Designing a minibinder against Dabb

The target is Dabb, a stress responsive alpha-beta barrel domain protein from Euzebya.

Target sequence: MLTHIVLFDVDTPDNAEEVVRRLTEMAPKIDVVESLEVGRDVIGSDRSWQIGLIVKLADRDALDTYATHPEHVAVLEFIRAVVTRSAAVDFIS

Starting binder sequence: NEVIEAIKGLSKSDREFAQKVLQKFFKEEKGLSGKEQYRKIAKKLKKELKKVPGSDKKIYRLGIKVMEAEVEAPPESQGYYLYLLFPI

All structures and binding outcomes here are computed predictions, and none has been measured in an experiment.

What does Q23->S do in the binder's second helix? The mutant is predicted to bind much more tightly and becomes the working design. Glutamine rests against target V83 and hydrogen bonds to its backbone, while serine bonds to the backbones of both R80 and V83. The shorter side chain may let the helix settle closer, since binder Q19 gains a hydrogen bond to target S86, and binder K27 a salt bridge to target D11.

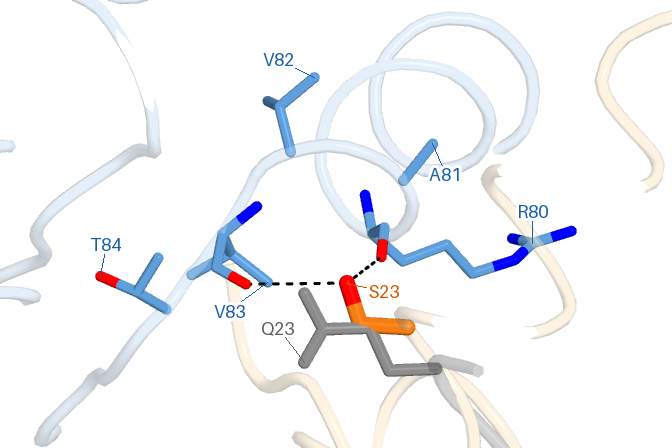
Q23->S, with the old side chain gray, the new one orange and target residues R80 to T84 blue. In every panel, a dashed line is a polar contact in that particular model; the description keeps to bonds found in a majority of the models.

How does F26->Y fare, one turn along? Predicted binding is much weaker. Both rings lie against target R80 and A81, and tyrosine adds a hydrogen bond to R80, so the contacts do not explain the loss.

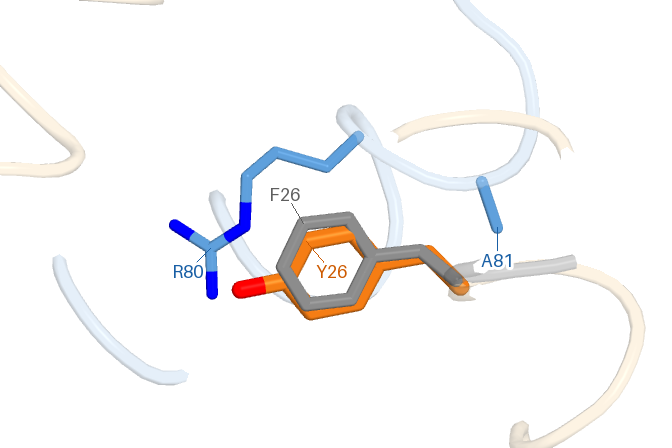
F26->Y beside target R80 and A81.

What about Y38->D in the third helix? This mutant is predicted to bind more weakly. Either residue only grazes target R80, so the new negative charge finds no salt bridge there. Elsewhere, binder G34 loses its backbone hydrogen bond to target E77, though other contacts appear.

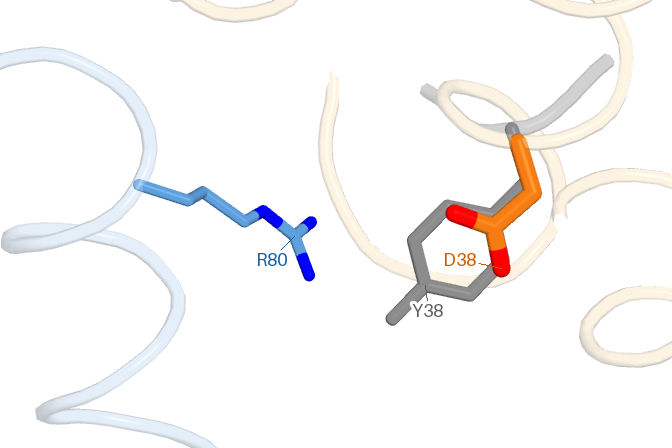
Y38->D near target R80.

What happens with F86->D and P87->W in the binder's tail? Binding is expected to be much weaker. Aspartate keeps target R80 and gains a backbone hydrogen bond to S86, but loses V83. Tryptophan retains proline's contact with target A88 and adds a hydrogen bond to D90. Lost hydrophobic packing or lost proline rigidity could outweigh these bonds.

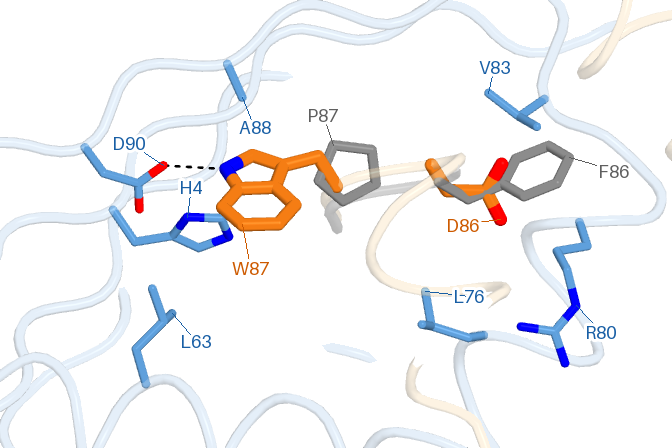
F86->D and P87->W with target R80, V83, A88 and D90.

How do F86->Y and I88->L work together? The pair is predicted to bind much more weakly. Both positions keep their packing partners, but the backbone of residue 88 trades hydrogen bonds with target H4 and Y66 for one with H72. Binder S23 also loses its bond to target V83, suggesting a disturbance beyond the tail.

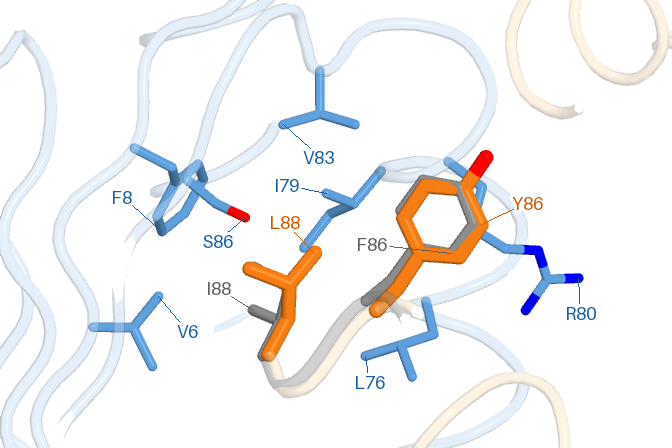
F86->Y and I88->L among target F8, L76, I79, R80 and V83.

What follows from S23->V? Modelled binding weakens. Valine lacks serine's hydroxyl and merely brushes target R80 and V83, where serine bonds to the backbone. Binder Q19 also loses its bond to target S86. The hydroxyl probably helps seat this helix.

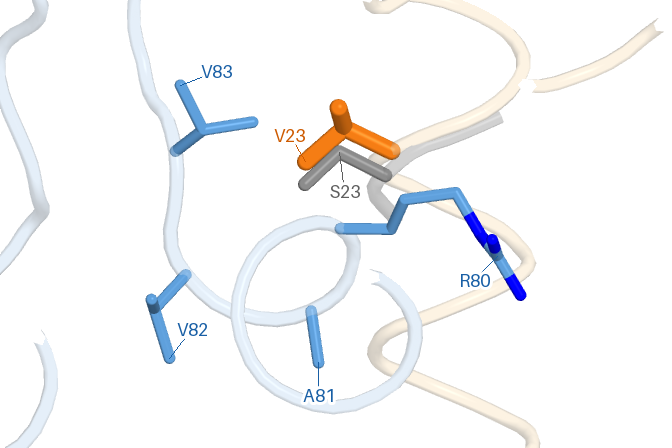
S23->V beside target R80 to V83.

What does a positive charge do in F86->K? The prediction is much weaker binding, with no reliable placement of the binder. Phenylalanine lies against target R80 and V83, and lysine plausibly sacrifices that packing while bringing like charges together.

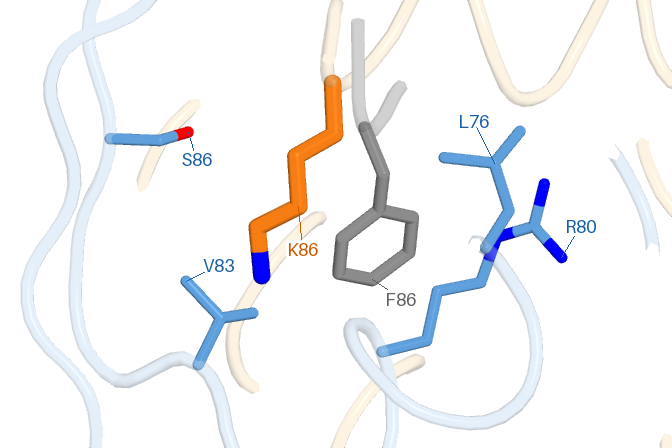
F86->K with target L76, R80, V83 and S86.

What comes of combining E16->F with I88->V? This mutant is predicted to bind much more tightly, and both mutations join Q23->S in the working design. Glutamate has no lasting target contact, whereas phenylalanine meets target W49, R85 and A87, a surface suited to an aromatic ring. Valine keeps target F8 and I79, exchanges L76 for H72, and adds a backbone hydrogen bond to H72 alongside those to H4 and Y66. Either mutation, or both, could account for the gain.

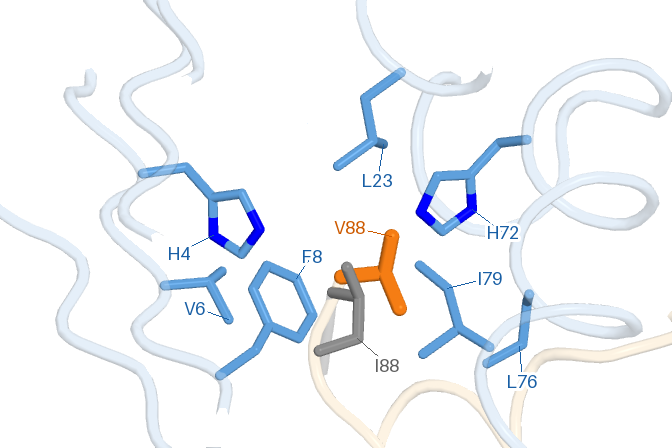
I88->V among target H4, F8, H72, L76 and I79.

Does G79->N, in a binder loop, make a difference? Predicted binding is about the same, so glycine stays. Glycine hardly reaches target L76, while asparagine contacts V73 and hydrogen bonds to R80. However, binder Y80 loses target A67 and T68, and binder Y83 loses target H4, so gains and losses may cancel.

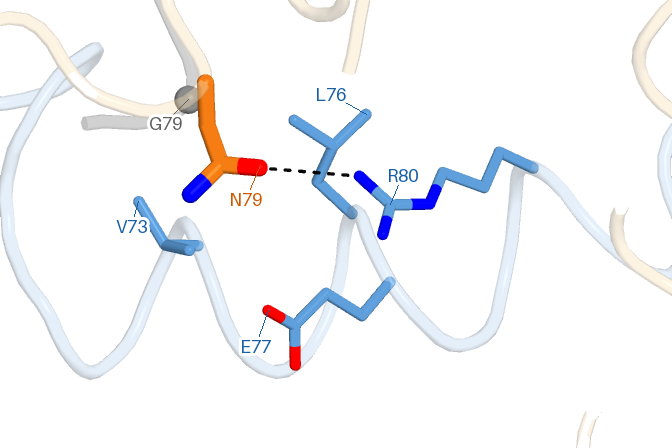
G79->N near target V73, L76 and R80.

How about S23->T with Q37->M? Together they are predicted to bind more weakly. Threonine keeps the hydrogen bond to the target's R80 backbone and touches A81, but drops the bond to V83. In the third helix, methionine gives up glutamine's hydrogen bond to target R80. Either missing bond could matter.

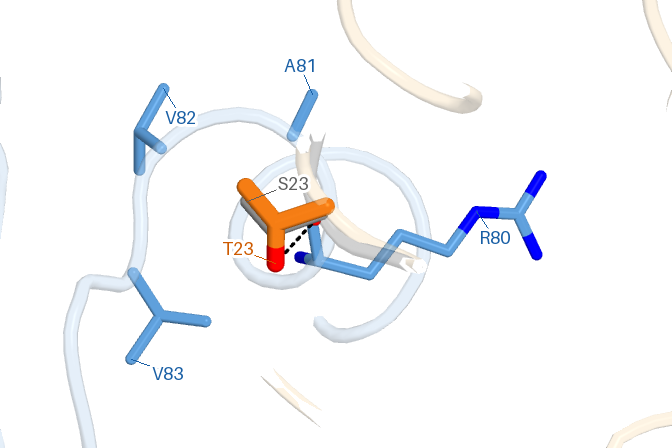
S23->T beside target R80 to V83.

What if F26->Y comes with K27->R? Much weaker binding is predicted. The ring remains against target R80 and A81, while arginine rests on A81 instead of forming lysine's salt bridge to target D11. Tyrosine alone is costly in the earlier working design, so the lost bridge need not be the cause.

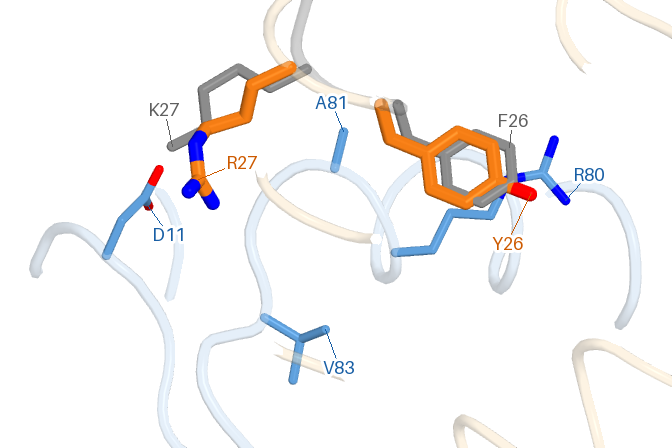
F26->Y and K27->R with target D11, R80 and A81.

Where do Q19->M and K27->Y lead? The mutant is predicted to bind much more weakly, and in a different pose. Glutamine's packing against target R85 and S86 and its hydrogen bonds to S86 give way to faint methionine contacts with V73 and L76. Binder residue 27 leaves target D11 for P70. The original polar pairings may help orient the second helix.

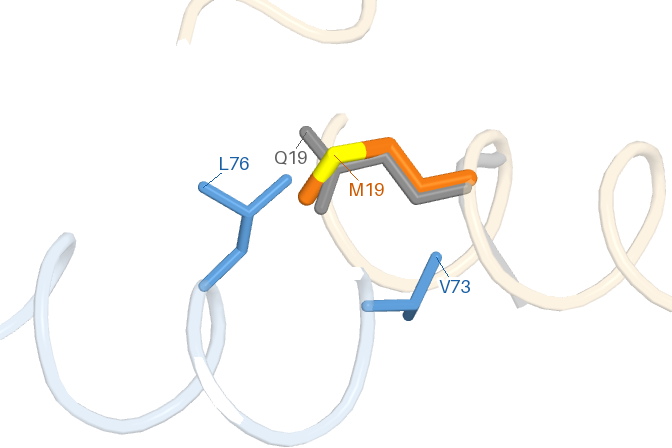
Q19->M near target V73 and L76, with the earlier binder overlaid on the mutant's pose.

What does F26->E do next to the target's R80? Computed binding is much weaker, and no dependable pose emerges. Glutamate could in principle pair with arginine, but it apparently cannot replace the ring's broad contact with target R80 and A81.

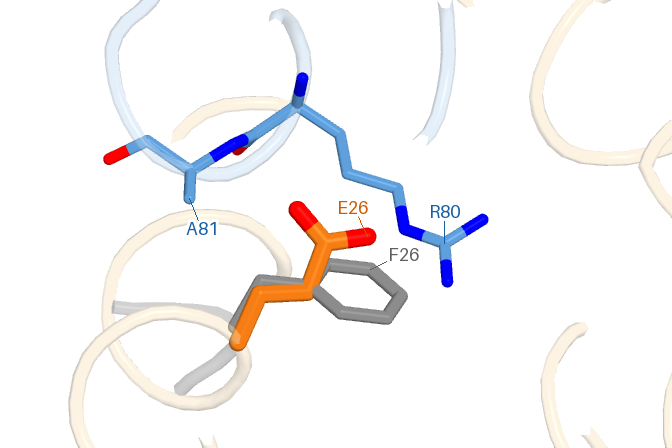
F26->E overlaid on the earlier design's pose, beside target R80 and A81.

How does the binder's last residue respond to V88->F? The mutant is expected to bind much more weakly. The ring keeps target F8 and I79 and reaches V6, L76, V83 and S86, but both the packing and the backbone bond with H72 disappear. Binder F16 also loses target R85 and A87, so extra bulk here may displace the second helix.

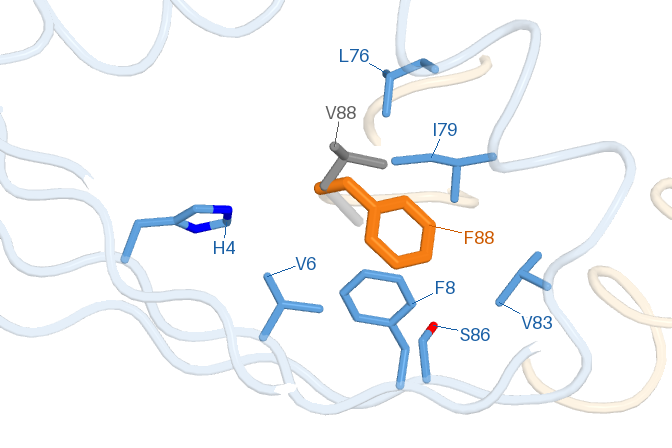
V88->F among target V6, F8, L76, I79, V83 and S86.

What is the effect of K27->A with S77->T? Predicted binding is essentially unchanged, and neither mutation is kept. Alanine loses the salt bridge to target D11 and only skims A81, while loop residue 77 goes from grazing target T68 to no stable contact. The salt bridge therefore looks dispensable.

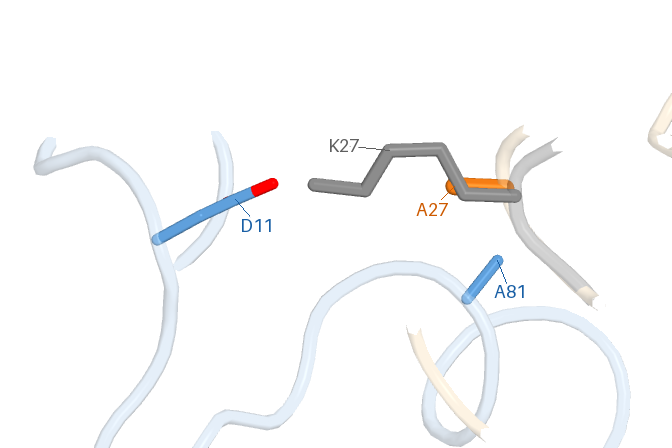
K27->A near target D11 and A81.

What about a larger ring, F26->W? It is predicted to bind much more weakly. Tryptophan, like phenylalanine, lies against target R80 and A81, and binder S23 and K27 gain contacts with A81, so the contacts leave the result unexplained. Taken with tyrosine and glutamate, it suggests a need for a wholly nonpolar ring of phenylalanine's size.

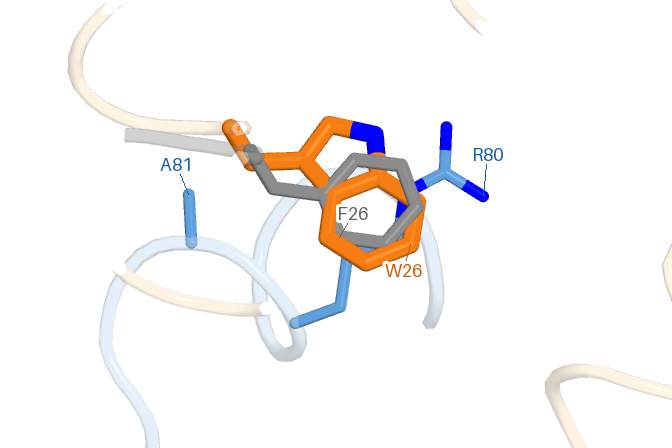
F26->W beside target R80 and A81.

What does F86->Y do alone? The model has it binding more weakly. Both rings contact target R80 and V83, which offers no clear cause. Aspartate, lysine and tyrosine all add polarity here, which may suit the site poorly, although aspartate is only tested in a pair.

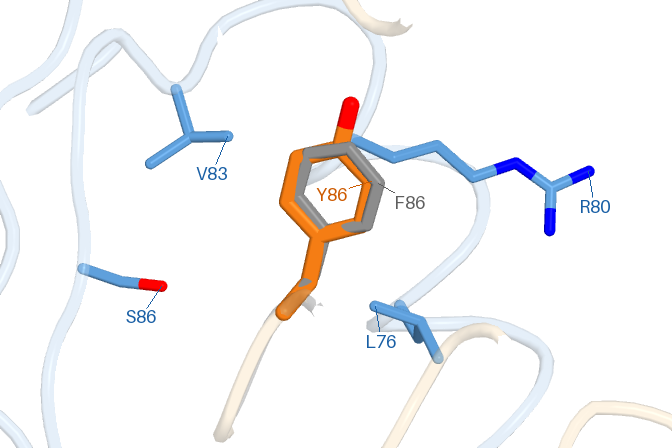
F86->Y with target L76, R80, V83 and S86.

The best design overall carries E16->F, Q23->S and I88->V. It has a confidently modelled interface and is predicted to bind much more tightly than the start.

Final binder sequence: NEVIEAIKGLSKSDRFFAQKVLSKFFKEEKGLSGKEQYRKIAKKLKKELKKVPGSDKKIYRLGIKVMEAEVEAPPESQGYYLYLLFPV

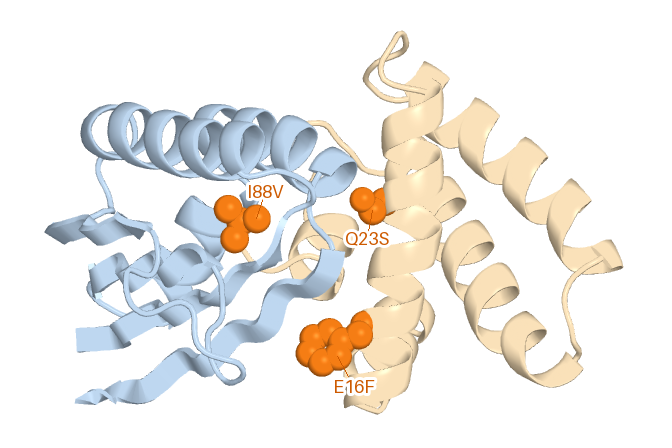
The final complex, with the target pale blue, the binder pale orange and the side chains from E16->F, Q23->S and I88->V as orange spheres.

The predictions favor a binder that surrounds target R80 and its neighbors with close packing and hydrogen bonds. Binder position 23 does best with a small serine that bonds to the target backbone, and positions 26 and 86 with phenylalanine. Binder Q37 and Y38 hydrogen bond to R80, and binder Q19 to target S86.

They also favor an aromatic ring at binder position 16, against target W49, R85 and A87, together with a compact valine at 88, whose backbone bonds to target H4, Y66 and H72. Binder Y80, L82, Y83 and P87 supply further packing, though none is tested alone, and the K27 salt bridge appears optional. The changes to avoid, on these predictions, are charges or hydroxyls at 26 and 86, extra bulk at 26 and 88, and losing the hydrogen bonds at 23.